Designing a minibinder for a thioredoxin family protein

A valine stands out from a loop of the target, a thioredoxin family protein from Actinomycetes, and several side chains of an 88-residue minibinder gather around it. All structures and outcomes here are computed predictions, with no laboratory measurement of affinity behind them.

Target sequence: MDLTVLVVPRCPHAPLLRERLSLALGEPADAAVTWREITDTADAERLGMHGSPTLLINGTDPLAPPGQPASLSCRVGPLPTVEQLRALLAEARGGGAG

Starting binder: GLSERKRKMIINDLLNIAENLKDEKARKVFLRHVEKALKVLRDDPKKALSIVFDSPKVAKDIKENLEAAKEAGFDAKTLKEQFLFIIQ

The predicted pose of the binder on its target:
Amino acid sequence: MDLTVLVVPRCPHAPLLRERLSLALGEPADAAVTWREITDTADAERLGMHGSPTLLINGTDPLAPPGQPASLSCRVGPLPTVEQLRALLAEARGGGAG
Amino acid sequence: GLSERKRKMIINDLLNIAENLKDEKARKVFLRHVEKALKVLRDDPKKALSIVFDSPKVAKDIKENLEAAKEAGFDAKTLKEQFLFIIQ
């Protein structure tokens, strides 16, 4: 399972997401998650960034509706809760009910 | 000047802020500042951002009506700095 977080420099949401990911993973997020700093709009489009921070699970943002446009700026909607992150991680691990 | 890609991203992100302001009056004030900023955005993007984010009215409305600002502890100055990355 590949976990990547796309961020802009000094994103104020990044510490909160890092904390919530650590709780959801049961280990420090910095050990389990690749953090990528993005400053180019073309990279944001290519990587499917939807504001900062964007969580990618196996290269895809699981929280984005289909067709959501790329965005580089700071996210102003709510970040996923620890519970939401746990559910997304369980689905990605394939451990959900069959 | 400012590329169309960057201009479109700035406009979309400003509209996203408006969508997340809970109070209708605050949202209308914000959009009025955005309208003024759009008139200069192509030629002077830093001025456009100042028209929006340096407004004391907008700064107060962001602090009081933008839930993400309360959650992450940021303000209008922080948002302005993040938009400057798009311009550069």
């Amino acid at each position: 399972m590949d976990l990547t977080v796309l961020v802009v420099p000094r994103c104020p949401h990044a510490p909160l997401l890092r904390e919530r990911l650590s709780l959801a993973l049961g280990e420090p997020a910095d050990a389990a998650v690749t953090w990528r700093e993005i400053t180019d709009t073309a990279d944001a489009e290519r990587l499917g960034m939807h504001g900062s921070p964007t969580l990618l699970i196996n290269g895809t943002d699981p929280l984005a509706p289909p067709g959501q446009p790329a965005s580089l700026s700071c996210r102003v909607g709510p970040l996923p809760t620890v519970e939401q992150l746990r559910a997304l991680l369980a689905e990605a691990r394939g451990g959900g009910a069959g | 000047g400012l590329s169309e890609r960057k201009r479109k991203m700035i406009i979309n992100d400003l509209l996203n802020i408006a969508e997340n302001l809970k109070d209708e009056k605050a949202r209308k004030v914000f959009l009025r500042h955005v309208e003024k900023a759009l008139k200069v955005l192509r030629d002077d993007p830093k001025k456009a951002l100042s028209i929006v984010f340096d407004s004391p009215k907008v700064a107060k409305d962001i602090k009081e009506n933008l839930e993400a600002a309360k959650e992450a502890g940021f303000d209008a100055k922080t948002l302005k700095e993040q938009f400057l990355f798009i311009i550069q």

Each mutant is made from the best design so far, the incumbent, and compared with it. Its swaps are carried forward only if it improves on that design. Target residues are always marked as such, and all others belong to the binder.

What does I17→V/F83→P do? I17, in helix 1, rests against that loop valine, target V76, while F83, in helix 6, lies against target S73.

Prediction: The pair is severely damaging, and no reliable bound arrangement emerges. Proline lacks the backbone NH that a helix uses for hydrogen bonding, so it may distort helix 6, though the shorter side chain at 17 could also contribute.

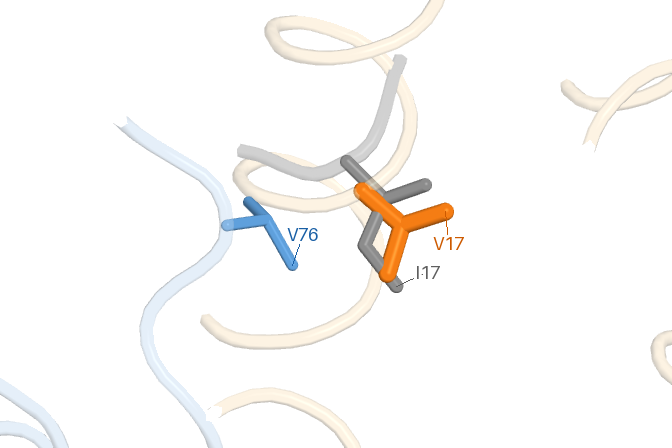
I17→V near target V76, overlaid on the earlier pose, with the old side chain gray, the new one orange and the target blue. These views use one predicted model apiece and draw its polar contacts as dashes; the description keeps to bonds found in a majority of the models.

How does R5→H/M9→L fare? In helix 1, R5 touches target T41 and forms a salt bridge with target E45, and M9 lies across target T41, S71 and L72.

Prediction: This mutant is damaging and cannot be placed on the target with confidence. A short, mostly neutral histidine would probably lose the salt bridge, and branched leucine may fit less well than flexible methionine.

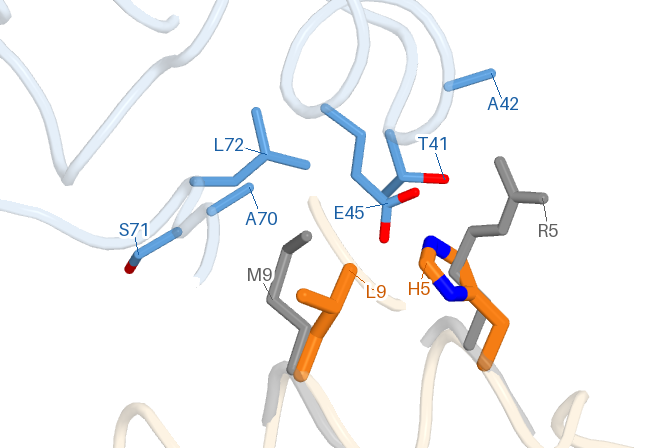
R5→H/M9→L beside target T41, E45, S71 and L72.

What follows from N20→F/K47→E/S55→D? N20, in helix 1, touches target V76. K47 in helix 3 and S55 in a loop have no lasting target contact.

Prediction: The swaps are tolerated, leaving the incumbent in place. F20 keeps target V76 and adds target G77, while E47 and D55 stay off the interface. The added contact brings no evident net benefit.

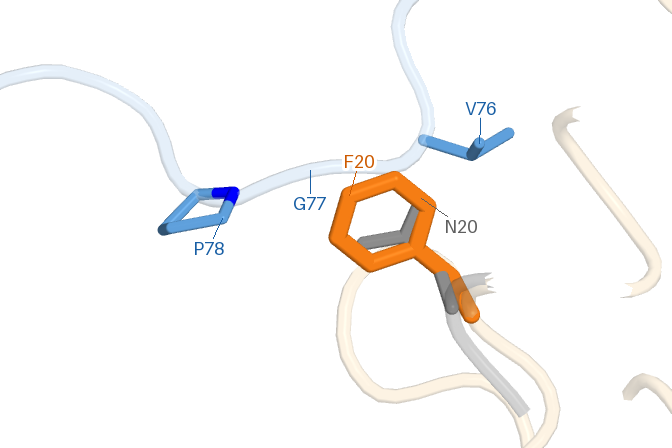
N20→F with target V76, G77 and P78.

What happens with E67→P/F74→L? E67, at the start of helix 5, has no regular partner on the target. F74, in the following loop, leans on target P12 and H13.

Prediction: The pair is advantageous, and this mutant becomes the incumbent. P67 meets target G77 and P78, and L74 sits against target P12, C74 and V76. A68 gains a backbone-to-backbone hydrogen bond with target V76 and Q82 reaches target S73, although T78 slips from target P12. The smaller leucine may let the target loop settle closer, and proline often suits the start of a helix.

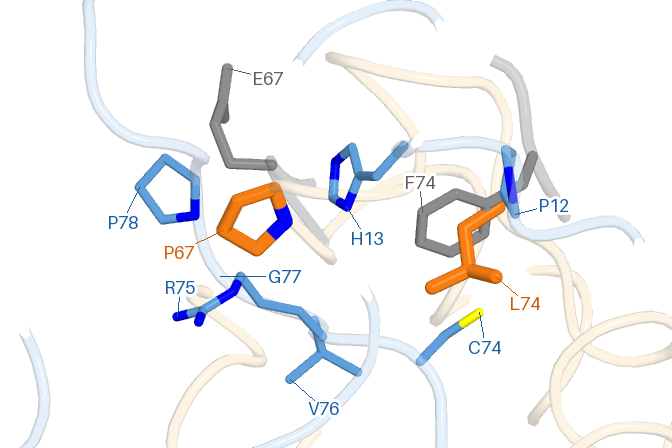
E67→P/F74→L among target P12, H13, C74, V76, G77 and P78.

How does the binder take D13→Q/E71→W/T78→V? D13, in helix 1, hydrogen-bonds to target S71 and S73. E71, in helix 5, pairs with target R20, touches target L16, and hydrogen-bonds to target H13 and the backbone of target L79. T78, in helix 6, grazes target R10 and P12.

Prediction: The combination is damaging, with no dependable model of the complex. Removing both carboxylates from their polar partners is a plausible cause, as is the bulk of tryptophan.

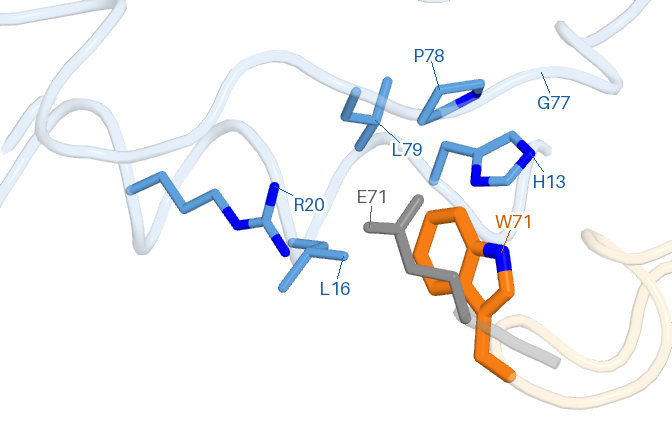
E71→W near target H13, L16, R20 and L79.

Does K8→R/I10→V/P67→E change anything? K8 and I10, in helix 1, make no sustained target contact, whereas P67 lies on target G77 and P78.

Prediction: These swaps are tolerated, and the incumbent keeps its proline. R8 and V10 remain out of contact, and E67 only brushes target V76, which I17 and L74 no longer touch. Q82 moves its hydrogen bond from the backbone of target P9 to that of target C74. Since proline can go at little apparent cost, F74→L probably supplies most of the earlier gain.

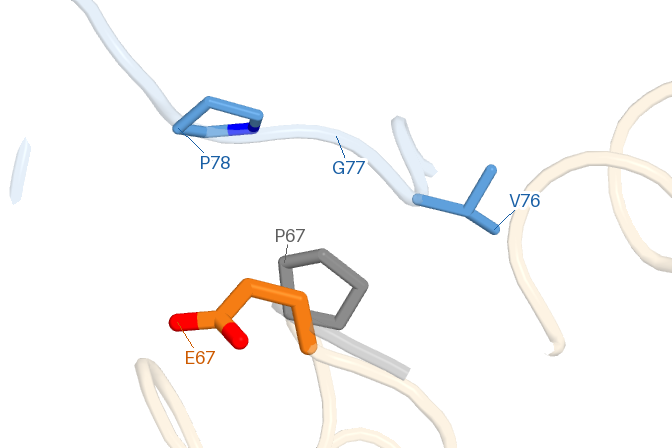
P67→E beside target V76, G77 and P78.

What comes of K6→H/A72→L? K6, in helix 1, skims target T41, and A72, in helix 5, nestles against target P12 and H13.

Prediction: The effect is damaging, and the binder's placement becomes uncertain. Leucine may be too large for the space alanine occupies, but a contribution from H6 cannot be excluded.

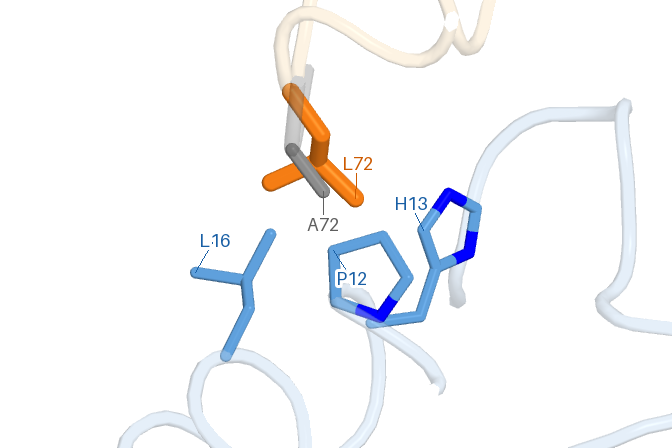
A72→L with target P12, H13 and L16.

Where does A68→T/L79→Y lead? A68, in helix 5, holds target V76 through close contact and a backbone hydrogen bond. Binder L79, in helix 6, only just reaches the same valine.

Prediction: This pair is heavily damaging and yields no trustworthy complex. Both replacements are larger, so crowding around target V76 is a reasonable guess.

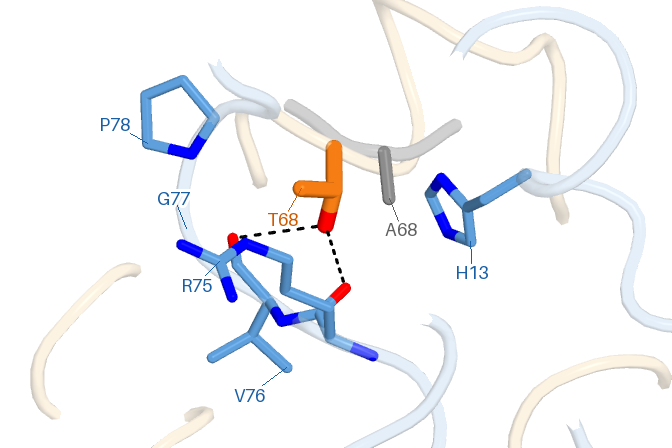
A68→T near target H13, R75, V76 and G77.

What is the effect of L66→F/E81→G? Loop residue L66 touches target V76, and E81, in helix 6, makes a salt bridge with target R10.

Prediction: Together the swaps are damaging. F66 still touches target V76, but G81 loses the salt bridge, I17 leaves target V76 and P67 leaves target G77. T78 gains target P12, and Q82 again trades target P9 for target C74. The cost may come from the missing charge pair, a helix loosened by glycine, or the ring displacing its neighbours.

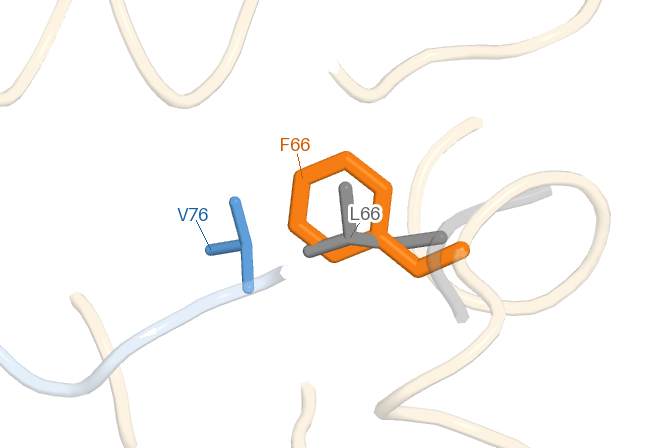
L66→F beside target V76.

How does L79→Y/I86→H compare? In helix 6, binder L79 has a glancing contact with target V76, and I86 rests on target T41 and L72.

Prediction: The mutant is damaging, and its bound position is unresolved. Polar histidine may be a poor partner for target L72. However, both mutants carrying L79→Y lose ground, so the tyrosine could equally be responsible.

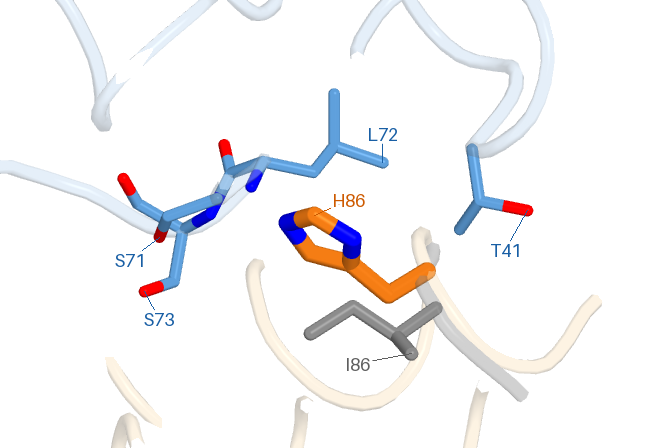
I86→H overlaid on the earlier pose, with target T41, S71, L72 and S73.

What about M9→R/T78→I/Q82→N? M9 contacts target T41, A70 and S71, and T78 grazes target R10 and P12. Q82, in helix 6, touches target V8 and S73 and hydrogen-bonds to the backbone of target P9.

Prediction: The set is advantageous and passes into a new incumbent. N82 hydrogen-bonds to the backbone of target L72 and C74 and lies against target S73 and C74. R9 bonds to the backbone of target A70, while I78 stays marginal. E71 gains target P78 and I86 gains target S73, as F83 leaves that serine and F85 leaves target P9. The shorter amide at 82 seems well matched to the target loop, although this mutant cannot apportion credit.

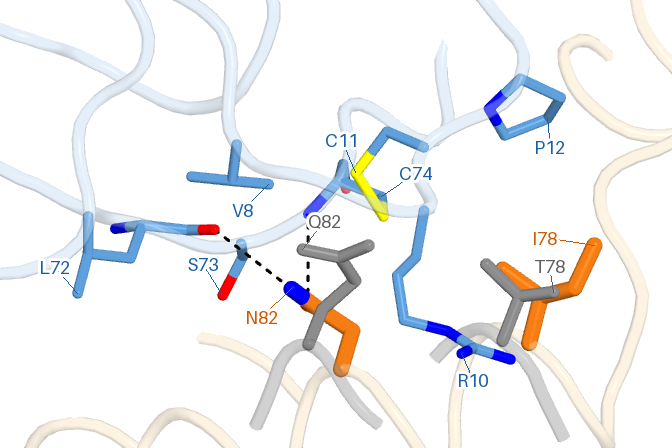
T78→I/Q82→N among target R10, P12, L72, S73 and C74.

What does R9→M/S55→D bring? R9 hydrogen-bonds to the backbone of target A70, and loop residue S55 is off the interface.

Prediction: This pair is strongly advantageous, and both swaps are carried forward. M9 spreads over target T41, S71 and L72. R5 closes against target E45, E71 bonds to target H13, and F85 recovers target P9. D55 has no lasting contact and also appears in an earlier neutral mutant, so methionine is the likelier cause. An improved mutant can thus apparently carry an unhelpful swap, here the arginine.

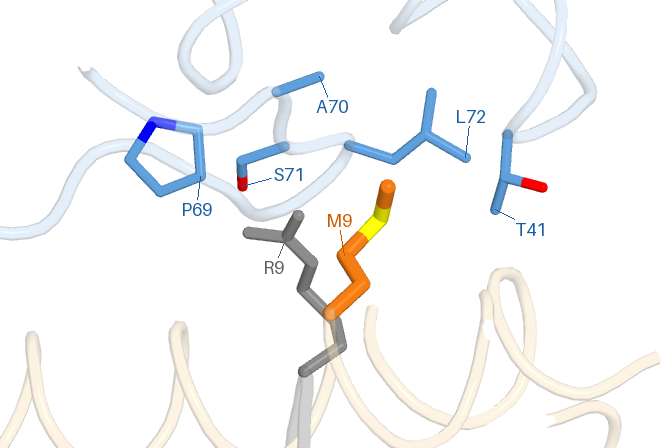
R9→M with target T41, A70, S71 and L72.

How does M9→Y/G73→F/N82→A turn out? M9 covers target T41, S71 and L72, loop residue G73 brushes target P12, and N82 bonds to the backbone of target L72 and C74.

Prediction: The result is severely damaging. Y9 keeps target T41 and hydrogen-bonds to target E45, against which R5 no longer packs. F73 finds no stable partner, and A82 scarcely reaches the target loop. P67 also loses target G77, and E71 its bond to target H13. A weaker hold around target L72 from both 9 and 82 may explain the drop.

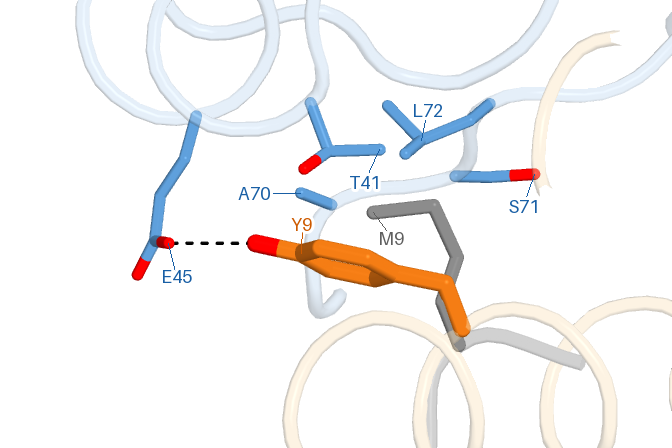
M9→Y near target T41, E45, S71 and L72.

What happens under I78→T/N82→Q? I78 lightly touches target R10, P12 and C74, while N82 has its hydrogen bonds to the backbone of target L72 and C74.

Prediction: Restoring these starting residues is highly damaging. T78 settles on target P12, and Q82 touches target V8 and still bonds to target C74, but not to target L72. P67, L74 and F85 each lose some contact. The pair clearly matters in the model, perhaps because glutamine's extra methylene carries its amide past the best position.

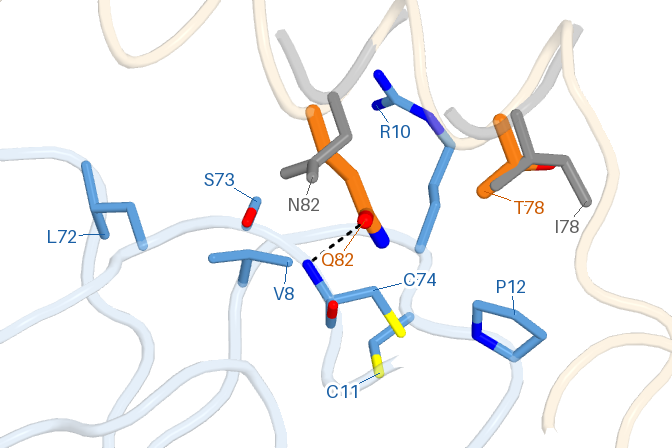
I78→T/N82→Q with target V8, P12, L72 and C74.

What results from G73→I/F85→I/I86→P? G73 skims target P12. In helix 6, F85 covers target V8, P9 and T39, and I86 meets target L72.

Prediction: These swaps are severely damaging, leaving no credible bound pose. Proline may disturb the end of the helix, isoleucine lacks the ring's broad face, and the loop may need glycine's flexibility. Their effects cannot be separated.

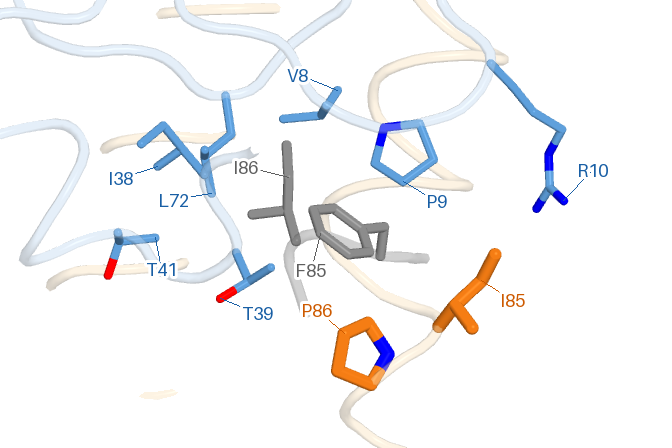
F85→I/I86→P overlaid on the earlier pose, with target V8, P9, T39 and L72.

How does the interface respond to R5→V/E71→Q? R5 touches target T41 and pairs with target E45. E71 pairs with target R20 and also contacts target H13, L16 and L79.

Prediction: The change is strongly damaging. V5 hardly reaches target E45, and Q71 keeps the hydrogen bonds but not the salt bridge. M9 loses target L72, and P67 lifts off target G77 and P78. Because glutamine preserves so much else, the loss of charge pairing at one or both positions is a likely reason.

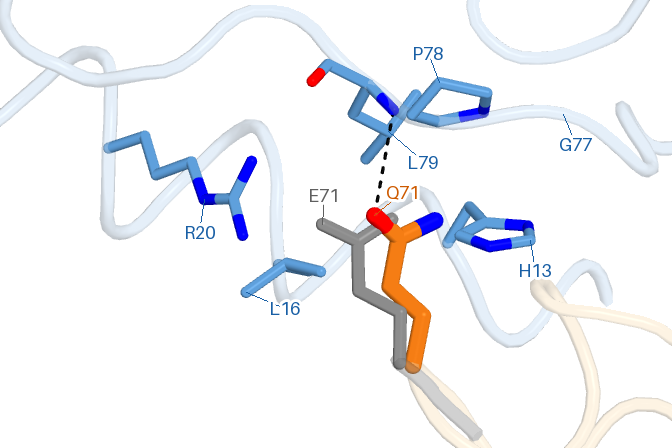
E71→Q beside target H13, L16, R20 and L79.

What does A68→F/I78→T do? A68 sits on target V76 and bonds to it backbone to backbone, while I78 grazes target R10, P12 and C74.

Prediction: This mutant is damaging. F68 lies on target G77 and P78, and its backbone bonds to target H13 instead. P67 loses those same loop partners, E71 loses its bond to target H13, and T78 remains peripheral. The ring seems to displace its neighbours, though I78→T may share the blame.

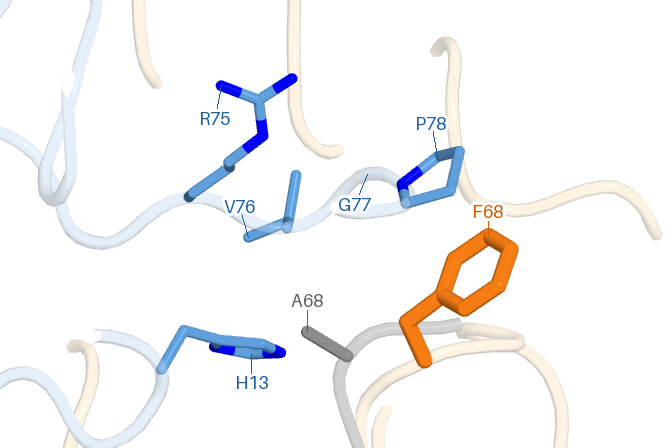
A68→F among target H13, V76, G77 and P78.

How does R5→M/E71→M/L74→I perform? R5 and E71 form salt bridges with target E45 and R20 respectively, and L74 rests on target P12 and V76.

Prediction: The combination is heavily damaging. M5 still touches target T41 and E45, and M71 touches target L16, but their salt bridges and hydrogen bonds are gone. I74 contacts target P12, H13 and C74 without reaching target V76, and P67 and F85 lose contacts too. Nonpolar packing appears a poor substitute for the charge pairs, although the shift at 74 may add to the cost.

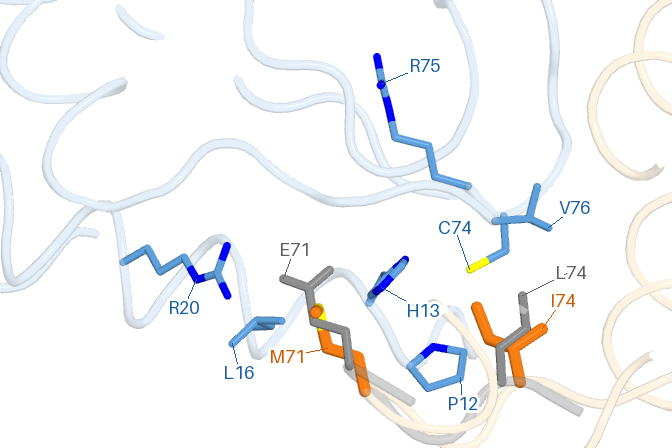
E71→M/L74→I with target P12, H13, L16, R20, C74 and V76.

What follows from M9→T/D13→H/N20→V? Along helix 1, M9 covers target T41, S71 and L72, D13 hydrogen-bonds to target S71 and S73, and N20 touches target V76.

Prediction: The swaps are severely damaging. T9 merely brushes target S73, and binder H13 touches it without hydrogen bonding. V20 keeps target V76, F85 gains target L72, and R5 packs less closely with target E45. Losing methionine's reach and aspartate's bonds to the serines probably weakens the hold of helix 1.

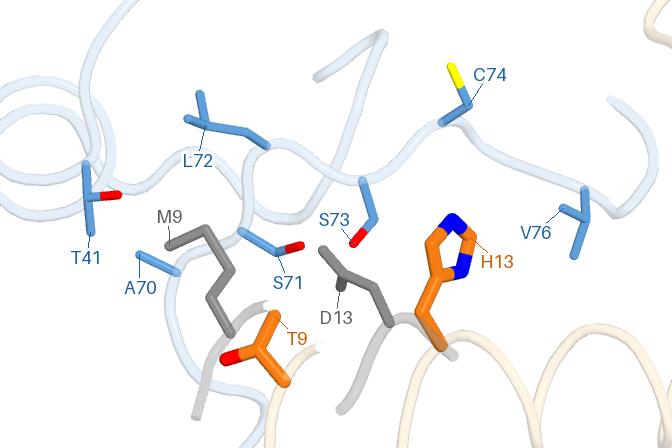
M9→T/D13→H near target T41, S71, L72 and S73.

The best design overall is the incumbent produced by R9→M/S55→D. It differs from the start by S55→D/E67→P/F74→L/T78→I/Q82→N, a set that is predicted to be strongly advantageous, and its interface is modelled with confidence.

Final binder: GLSERKRKMIINDLLNIAENLKDEKARKVFLRHVEKALKVLRDDPKKALSIVFDDPKVAKDIKENLPAAKEAGLDAKILKENFLFIIQ

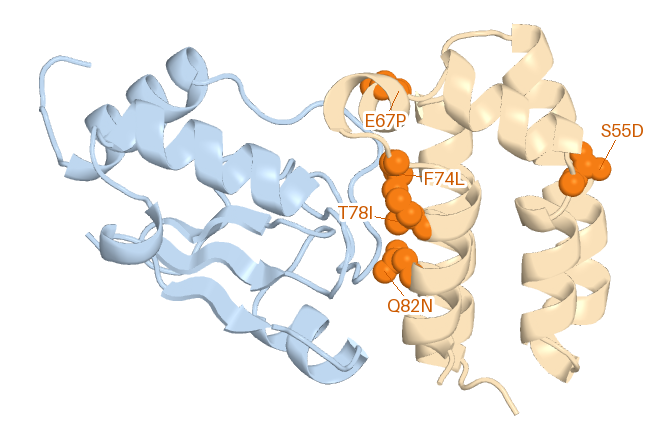
The final complex, with the target pale blue, the binder pale orange and side chains that differ from the start as orange spheres.

The predictions favor a binder that follows the target loop from S71 to P78 closely. That means a flexible, nonpolar methionine at 9, an aspartate at 13 for the target serines, and a short asparagine at 82 for the loop backbone, accompanied by isoleucine at 78. Around target V76 and P12 they favor small alanines at 68 and 72 and moderate aliphatic side chains at 17, 66 and 74. Positions 20 and 67 appear more forgiving.

At the edges, the favored design pairs R5, E71 and E81 with target E45, R20 and R10, lays an aromatic F85 over target V8 and P9, and sets a nonpolar I86 against target L72. Since the swaps come in groups, each preference is an inference. On that evidence, the predictions argue against removing the charge pairs, adding bulk at 68, 72 or 79, changing the length of the side chain at 82, and putting proline or glycine into helix 6.